Biochemist: The target is a DUF3006 domain-containing protein from Bacillota: MKGIIDRFEENFAIIELEDKKMINIDKNIIPKKAKEGDVINIEGDIITLNEKERERLKKEIDELTEDMWKE

The starting nanobody, numbered sequentially, is: EVQLVESGGGLVKPGGSLRLSCAASGFTIDYLRMAWFRQAPGKEREFVSAINTTGTTNYADSVKGRFTISRDNAKNSLYLQMNSLRAEDTAVYYCAAQRLRFSLRISEYWGQGTLVTVSS

This is the structural model for those sequences.
């Protein structure tokens, strides 16, 4: 299952799942190099970075309509 | 938490130059689409310039050839070099950033602004 790190709090990270649900994951099981905006794979208590999906989302933000900035 | 803080505004004579900075904190800017906007007194906020995640730039017609947007990923900062300034460039300048969430939702972040005054 995949998620995006929405933000870090004191003891946990808030993760947006693909189904739009928001969950909390203990910081201690998240890779220490992970940053807000990174995509993670979630397999039970095993959390890994998903660099391919992160790069896909990076490309998609550039492909959204330019109207968001021209207004 | 993501924060954007602008700096570098001030008073400058027509024809002068200023460099604005926007320091980002809370995450890396590598995966953000970023922009500068400005708002003059009594007017609506208007687009100035943008830079996408791969470094492609876009400019409002009123600033092309005079302003240059850039970023430094190592310093996690966005810049606007403003040359050949005119009185009509007087405004509060805002740094903005966007990232994509799942389901094509966009998170958008804004700084508090820095004042640029172009006057004799």
């Amino acid at each position: 299952m995949k998620g995006i790190i929405d933000r870090f709090e004191e003891n946990f990270a808030i993760i947006e799942l693909e189904d739009k649900k928001m969950i909390n994951i203990d910081k201690n099981i998240i890779p220490k190099k992970a940053k807000e905006g990174d995509v993670i794979n979630i397999e039970g208590d095993i959390i890994t970075l998903n660099e391919k999906e992160r790069e896909r989302l990076k490309k998609e933000i550039d492909e959204l309509t330019e109207d968001m900035w021209k207004e | 938490e993501v924060q954007l803080v602008e700096s570098g505004g001030g008073l400058v004579k027509p024809g002068g130059s200023l460099r604005l900075s926007c320091a980002a904190s809370g995450f890396t800017i590598d995966y953000l689409r970023m922009a500068w906007f400005r708002q003059a007194p009594g007017k609506e906020r208007e687009f100035v310039s943008a830079i996408n995640t791969t470094g492609t730039t876009n400019y409002a017609d009123s600033v092309k050839g005079r302003f240059t947007i850039s970023r430094d990923n190592a310093k996690n900062s966005l810049y606007l070099q403003m040359n050949s300034l005119r009185a009509e460039d007087t405004a509060v300048y805002y740094c903005a950033a966007q990232r994509l969430r799942f389901s094509l939702r966009i998170s958008e972040y804004w700084g508090q602004g820095t004042l640029v005054t172009v006057s004799s």

Structural biologist: Every structure and binding outcome here is computed, not measured.

Biochemist: Binder Gln98 in CDR3 rests against target Trp69. Does Gln98Thr weaken or strengthen the association?

Structural biologist: Neither, in the prediction, so the starting design remains our reference, the best so far. Threonine still meets that tryptophan, suggesting the glutamine amide is dispensable.

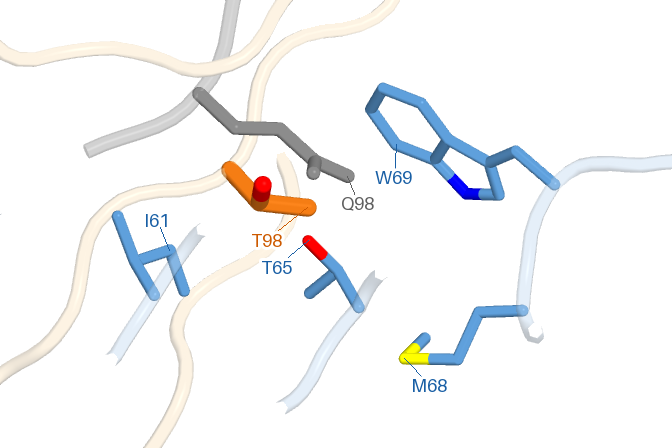
Gln98Thr, with the old side chain gray, the new one orange, and target Ile61, Thr65, Met68 and Trp69 blue. The close-ups each come from a single predicted structure, whose polar contacts are dashed; the discussion ignores those that don't recur across predictions.

Biochemist: In CDR2, Thr53 touches target Lys58 and hydrogen-bonds to Asp62. What does Thr53Tyr do?

Structural biologist: It impairs predicted binding. No reliable pose emerges, but the ring may be too bulky for a site suited to a small polar residue.

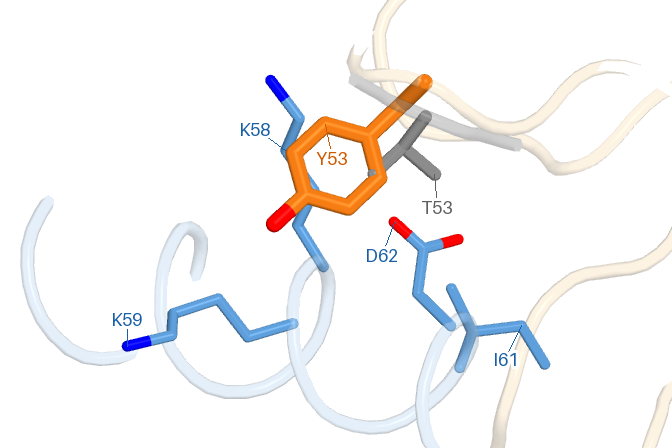
Thr53Tyr overlaid on the earlier pose, near target Lys58 and Asp62.

Biochemist: Does replacing that threonine through Thr53His give a stronger partner alongside Ala97Trp, at a CDR3 position grazing target Trp69?

Structural biologist: No, a weaker one is predicted, with no dependable pose. Either enlargement could cause crowding.

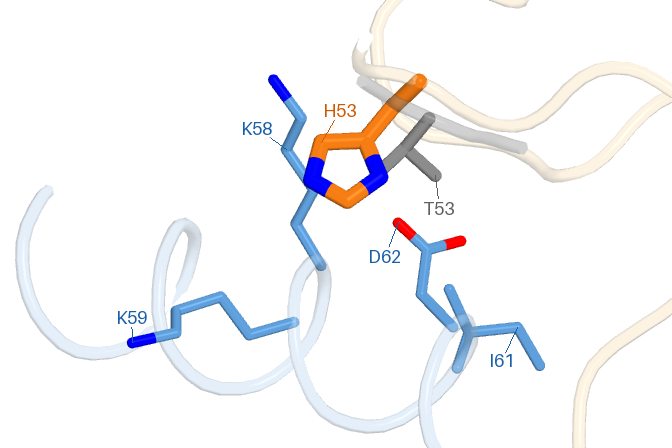
Thr53His overlaid on the earlier pose, near target Lys58 and Asp62.

Biochemist: Ala35 in CDR1 lies against target Trp69. Will Ala35Val let the binder engage more strongly?

Structural biologist: No, less strongly, as modelled. The placement is uncertain, but the tryptophan may leave little room for a branched side chain.

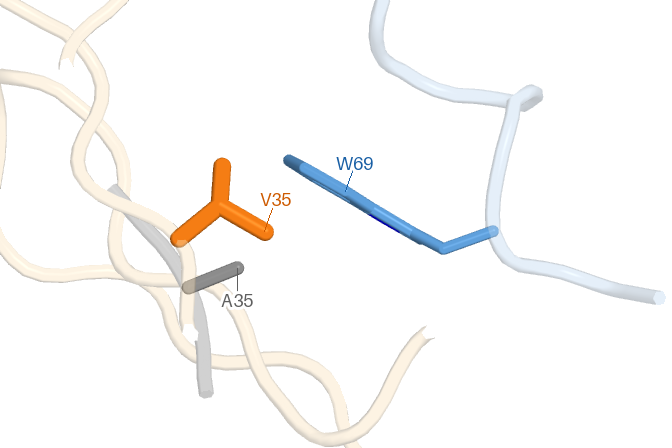
Ala35Val beside target Trp69.

Biochemist: Phe102 in CDR3 covers target Lys2, Gly3, Ile4 and Glu16 through Glu18. What is the impact of Phe102Thr together with Thr53His?

Structural biologist: Most likely negative, by prediction, and the pose is unresolved. Threonine may cover that strand surface poorly, but the histidine could also be responsible.

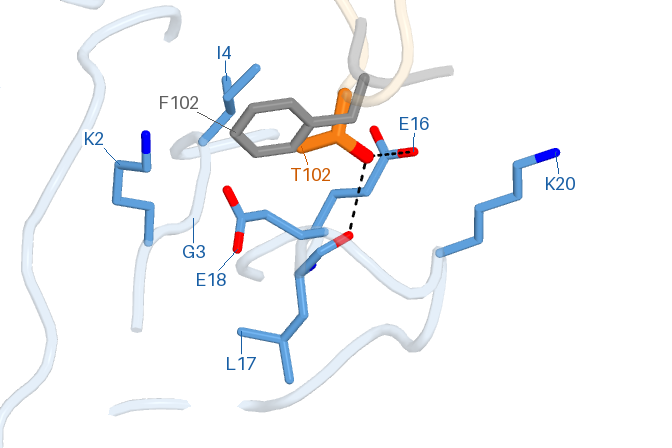
Phe102Thr near target Lys2, Ile4, Glu16 and Glu18.

Biochemist: Gly26 in CDR1 only brushes target Glu36. Does Gly26His weaken or strengthen the association?

Structural biologist: It strengthens the predicted association, and this design becomes the reference. Histidine lightly touches target Asp6 and Glu36, while binder Thr28 gains contact with target Lys35. A polar ring may suit this acidic patch, though such light contacts explain little.

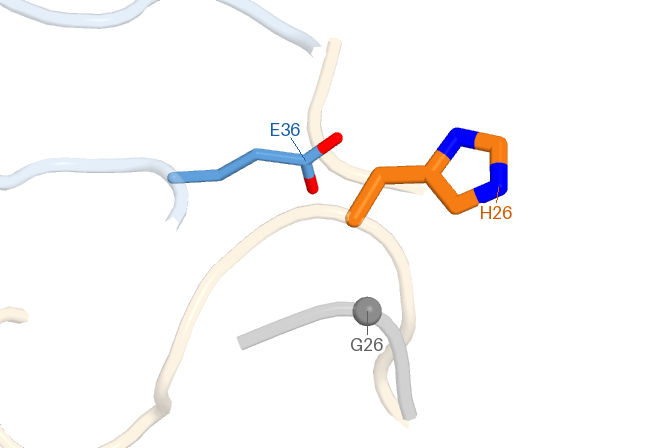
Gly26His beside target Glu36.

Biochemist: Arg105 in CDR3 forms a salt bridge with target Glu16 and lies against Lys20. Explain what Arg105Lys does.

Structural biologist: It impairs modelled binding. Lysine loses the bridge yet stays near target Lys20, probably leaving the repulsion uncompensated.

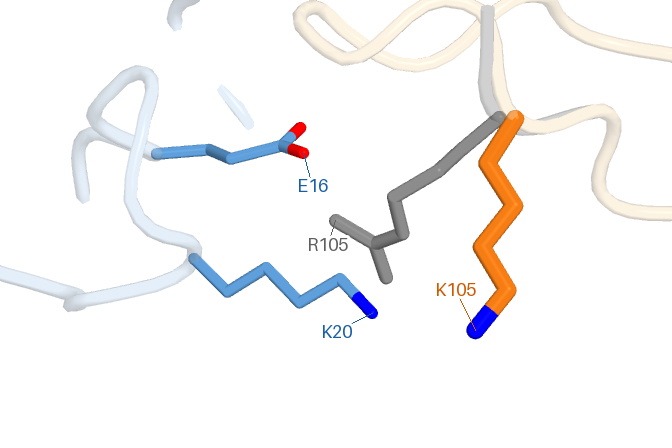
Arg105Lys near target Glu16 and Lys20.

Biochemist: In CDR1, Arg33 hydrogen-bonds to target Thr65 and touches Trp69, while binder His26 skims the acidic patch. Does His26Gly with Arg33Pro make a stronger partner?

Structural biologist: No, a far weaker one is predicted, without a trustworthy pose. Proline cannot supply arginine's hydrogen bonds and may distort the loop, but the helpful histidine is gone too.

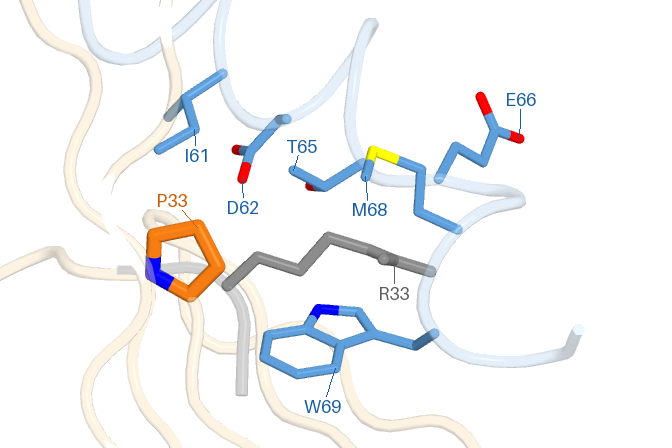
Arg33Pro near target Asp62, Thr65 and Trp69.

Biochemist: Will Gln98Ala, trimming the binder residue against target Trp69, make engagement stronger?

Structural biologist: No, the computed strength is about the same, so the reference stands. Alanine touches target Met68 and Trp69, so a small side chain seems sufficient.

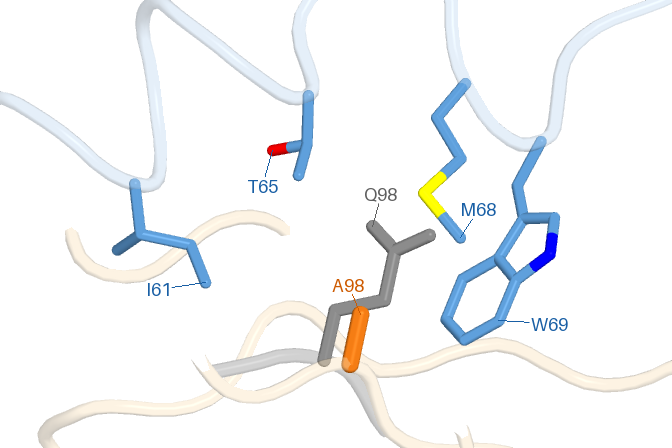
Gln98Ala near target Met68 and Trp69.

Biochemist: Leu104 in CDR3 hardly reaches target Glu60 and Leu64. How would you describe the impact of Leu104His?

Structural biologist: Negligible in the prediction, so leucine stays. Histidine contacts both and hydrogen-bonds to the glutamate, perhaps only repaying the cost of shedding water.

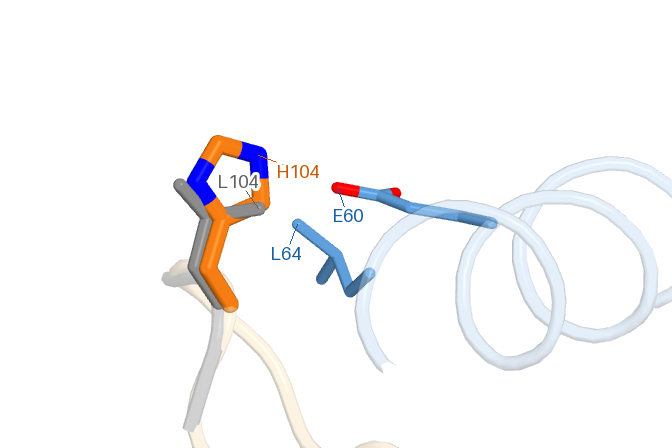
Leu104His near target Glu60 and Leu64.

Biochemist: Binder Phe102 sits on target Lys2, Gly3, Ile4, Leu17 and Glu18. Does Phe102Leu weaken or strengthen the association?

Structural biologist: It strengthens it in the model and joins Gly26His in the reference. Leucine trades target Leu17 for Val39, and binder His26 now touches target Arg7 and makes a backbone hydrogen bond to Glu36. A smaller hydrophobic residue may let the binder settle differently.

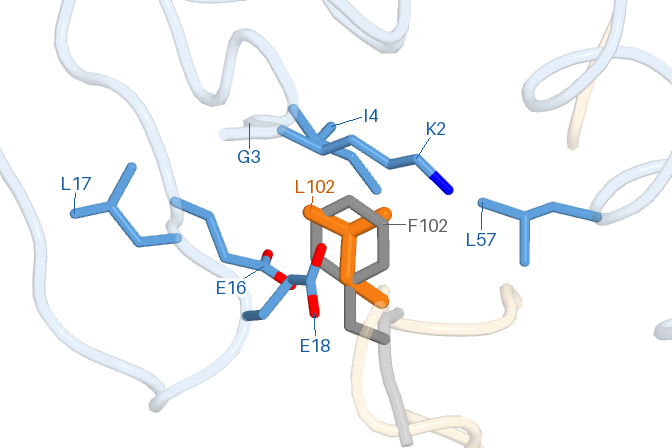
Phe102Leu near target Lys2, Gly3, Ile4 and Glu18.

Biochemist: Thr28 in CDR1 shares a backbone hydrogen bond with target Glu36, and binder Gln98 touches target Ile61 and Trp69. Does Thr28Tyr with Gln98Ala give a stronger partner?

Structural biologist: Yes, a far stronger one is predicted, and both enter the reference. Tyrosine keeps the backbone bond and adds contact with target Lys35, alanine retains both neighbours, and binder Asp30 switches its salt bridge from target Lys35 to Lys58. A ring along the lysine's carbon chain could help, but although Gln98Ala is neutral earlier, no design isolates Thr28Tyr.

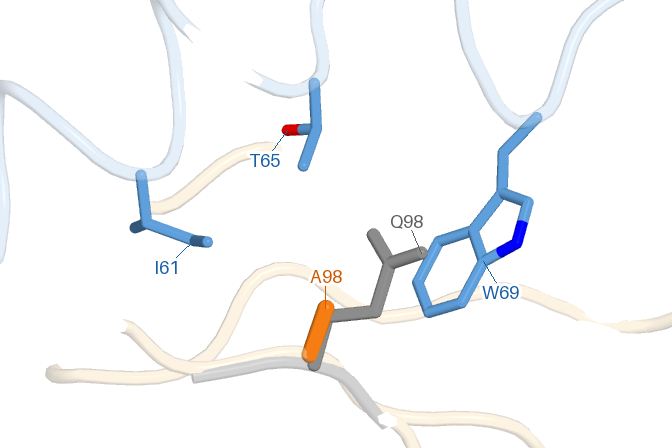
Gln98Ala near target Ile61, Thr65 and Trp69.

Biochemist: Binder Arg33 bonds to both the backbone and side chain of target Thr65, and Ala96 in CDR3 touches target Trp69. What does Arg33Lys with Ala96Trp do?

Structural biologist: It impairs predicted binding. Lysine loses the backbone bond, and the new tryptophan meets target Met68 and Trp69 while binder Ala98 loses the latter. Shorter reach, crowding or both may be responsible.

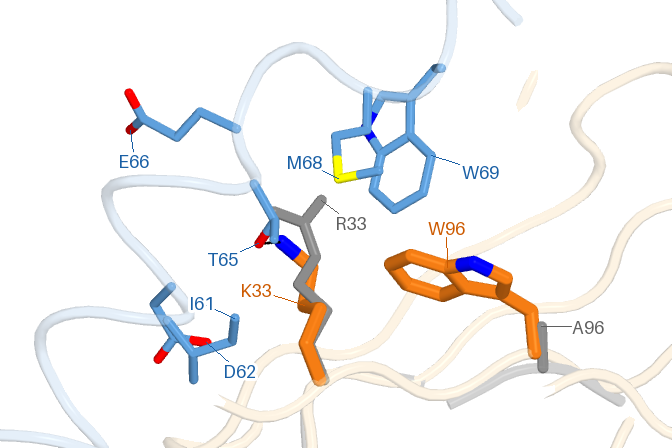
Arg33Lys and Ala96Trp near target Thr65, Met68 and Trp69.

Biochemist: Tyr31 in CDR1 contacts target Gly37, Asp38 and Arg54, hydrogen-bonding to the aspartate. Will Tyr31His engage more strongly?

Structural biologist: No, far less strongly, as modelled. Histidine keeps those contacts, so they don't explain the drop. Losses elsewhere, including binder Asp30's bridge to target Lys58, may contribute.

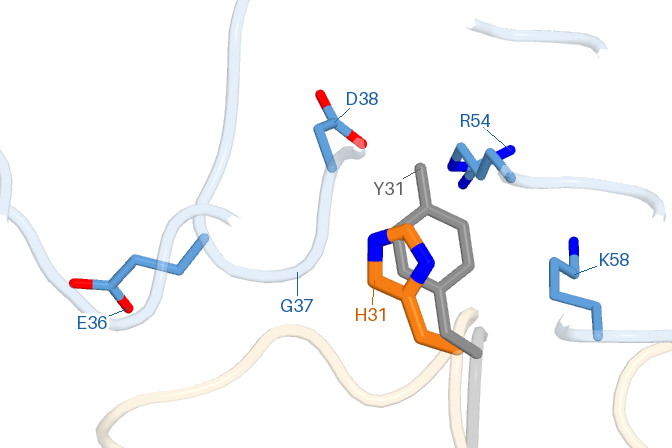
Tyr31His near target Gly37, Asp38 and Arg54.

Biochemist: Arg99 in CDR3 forms a salt bridge with target Glu16. What is the impact of Arg99Asp?

Structural biologist: Strongly negative, by prediction. Aspartate pairs with target Arg54 instead, which apparently cannot replace a positive charge beside the acidic strand.

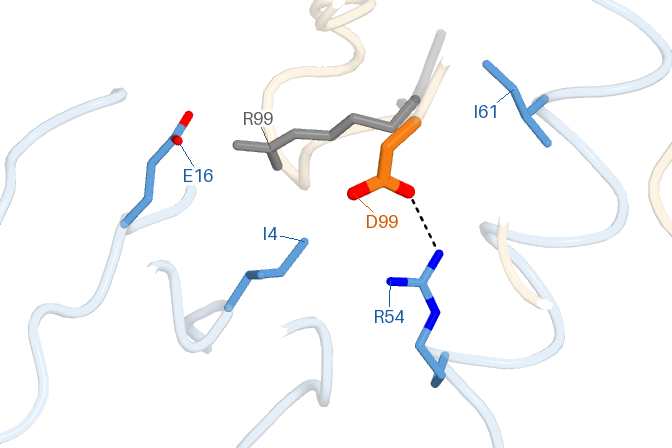
Arg99Asp near target Glu16 and Arg54.

Biochemist: Returning to binder Arg33, against target Thr65 and Trp69, does Arg33Leu weaken or strengthen the association?

Structural biologist: It greatly weakens the computed association. Leucine still touches the tryptophan but loses the threonine, suggesting that arginine's hydrogen bonds matter beyond its packing.

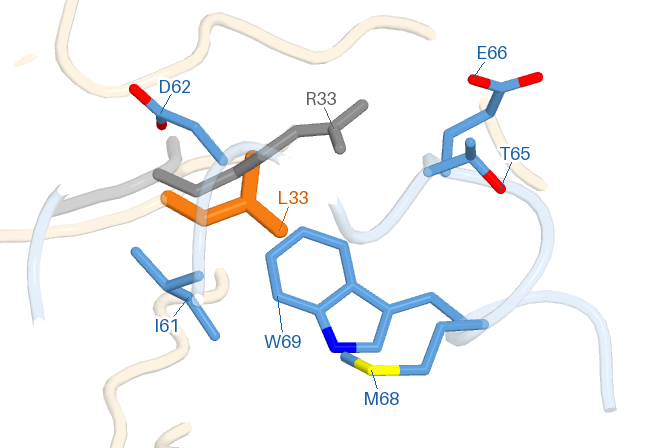
Arg33Leu near target Thr65 and Trp69.

Biochemist: Binder His26 leans on target Arg7 and has a backbone bond to Glu36. Explain what His26Gly alone does.

Structural biologist: It severely impairs predicted binding. Glycine merely grazes target Asp6 and Glu36, and binder Tyr28 loses its backbone bond to that glutamate. Added flexibility may loosen CDR1.

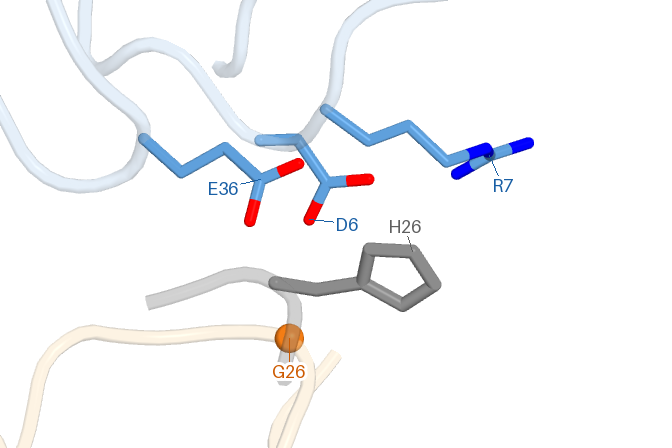
His26Gly near target Asp6, Arg7 and Glu36.

Biochemist: Binder Tyr31 hydrogen-bonds to target Asp38. Does Tyr31Lys give the target a stronger partner?

Structural biologist: No, a far weaker one in the model, despite a salt bridge to that aspartate. Lysine also lies against target Arg54 and Lys58, where its charge may be unwelcome. Since histidine fares badly too, tyrosine's size and shape probably matter.

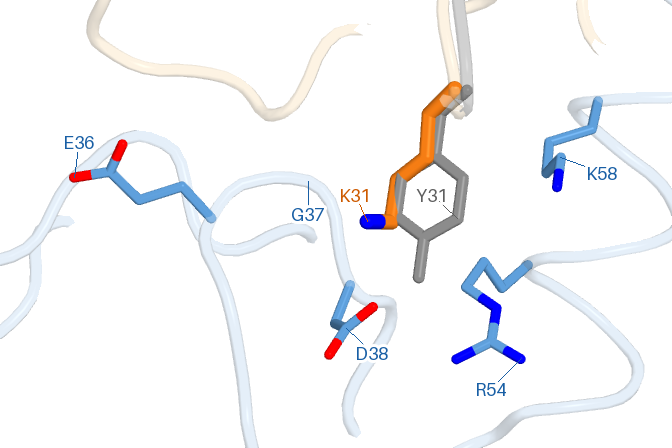
Tyr31Lys near target Asp38, Arg54 and Lys58.

Biochemist: Binder His26 touches target Arg7, and binder Arg99 pairs with target Glu16. Will His26Gly with Arg99Ile engage more strongly?

Structural biologist: No, far less strongly, by prediction. Both interactions vanish, leaving only glancing contacts with target Glu36 and Ile61. His26Gly is very costly alone, so isoleucine's share is unclear.

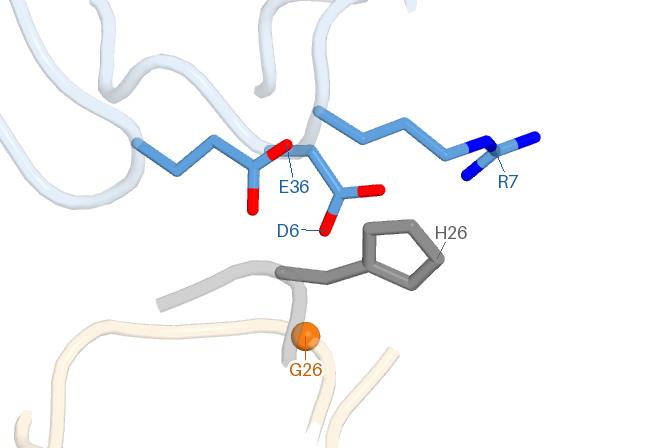
His26Gly beside target Asp6, Arg7 and Glu36.

Biochemist: Which design ranks best overall?

Structural biologist: The one carrying Gly26His, Thr28Tyr, Gln98Ala and Phe102Leu, predicted to bind far better than the start: EVQLVESGGGLVKPGGSLRLSCAASHFYIDYLRMAWFRQAPGKEREFVSAINTTGTTNYADSVKGRFTISRDNAKNSLYLQMNSLRAEDTAVYYCAAARLRLSLRISEYWGQGTLVTVSS

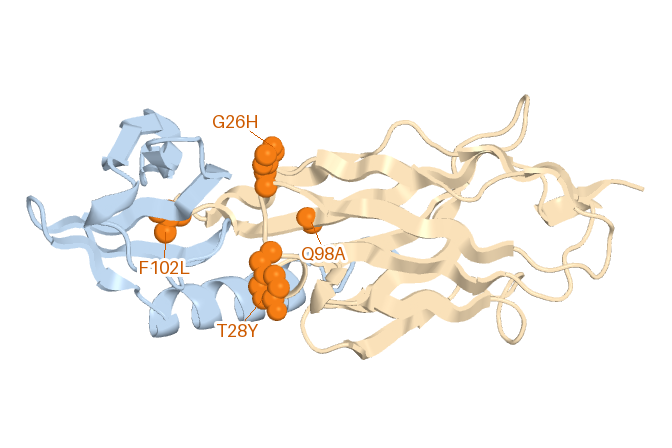
The final complex, with the target pale blue, the binder pale orange and the mutated side chains as orange spheres.

Biochemist: What does this target want from a binder?

Structural biologist: The predictions favor surrounding target Trp69 with the binder's framework Phe37 and Phe47 and its small Ala35, Ala96 and Ala98. Along the neighbouring helix, they favor hydrogen bonds from binder Arg33 to target Thr65 and from a compact binder Thr53 to target Asp62, with binder Leu100 covering the hydrophobic face.

Around target Lys35 to Asp38, they favor rings in CDR1: His26, Tyr31 and probably Tyr28. On the target's strands, they favor a hydrophobic binder Leu102, with binder Arg99 and Arg101 pairing with target Glu16. Arginine also fares better than lysine at binder position 105.

In the binder, they disfavor extra bulk at 35 or 53, glycine at 26, an acid at 99, and replacing Arg33 or Tyr31. A new hydrogen bond or salt bridge does not by itself ensure better predicted binding.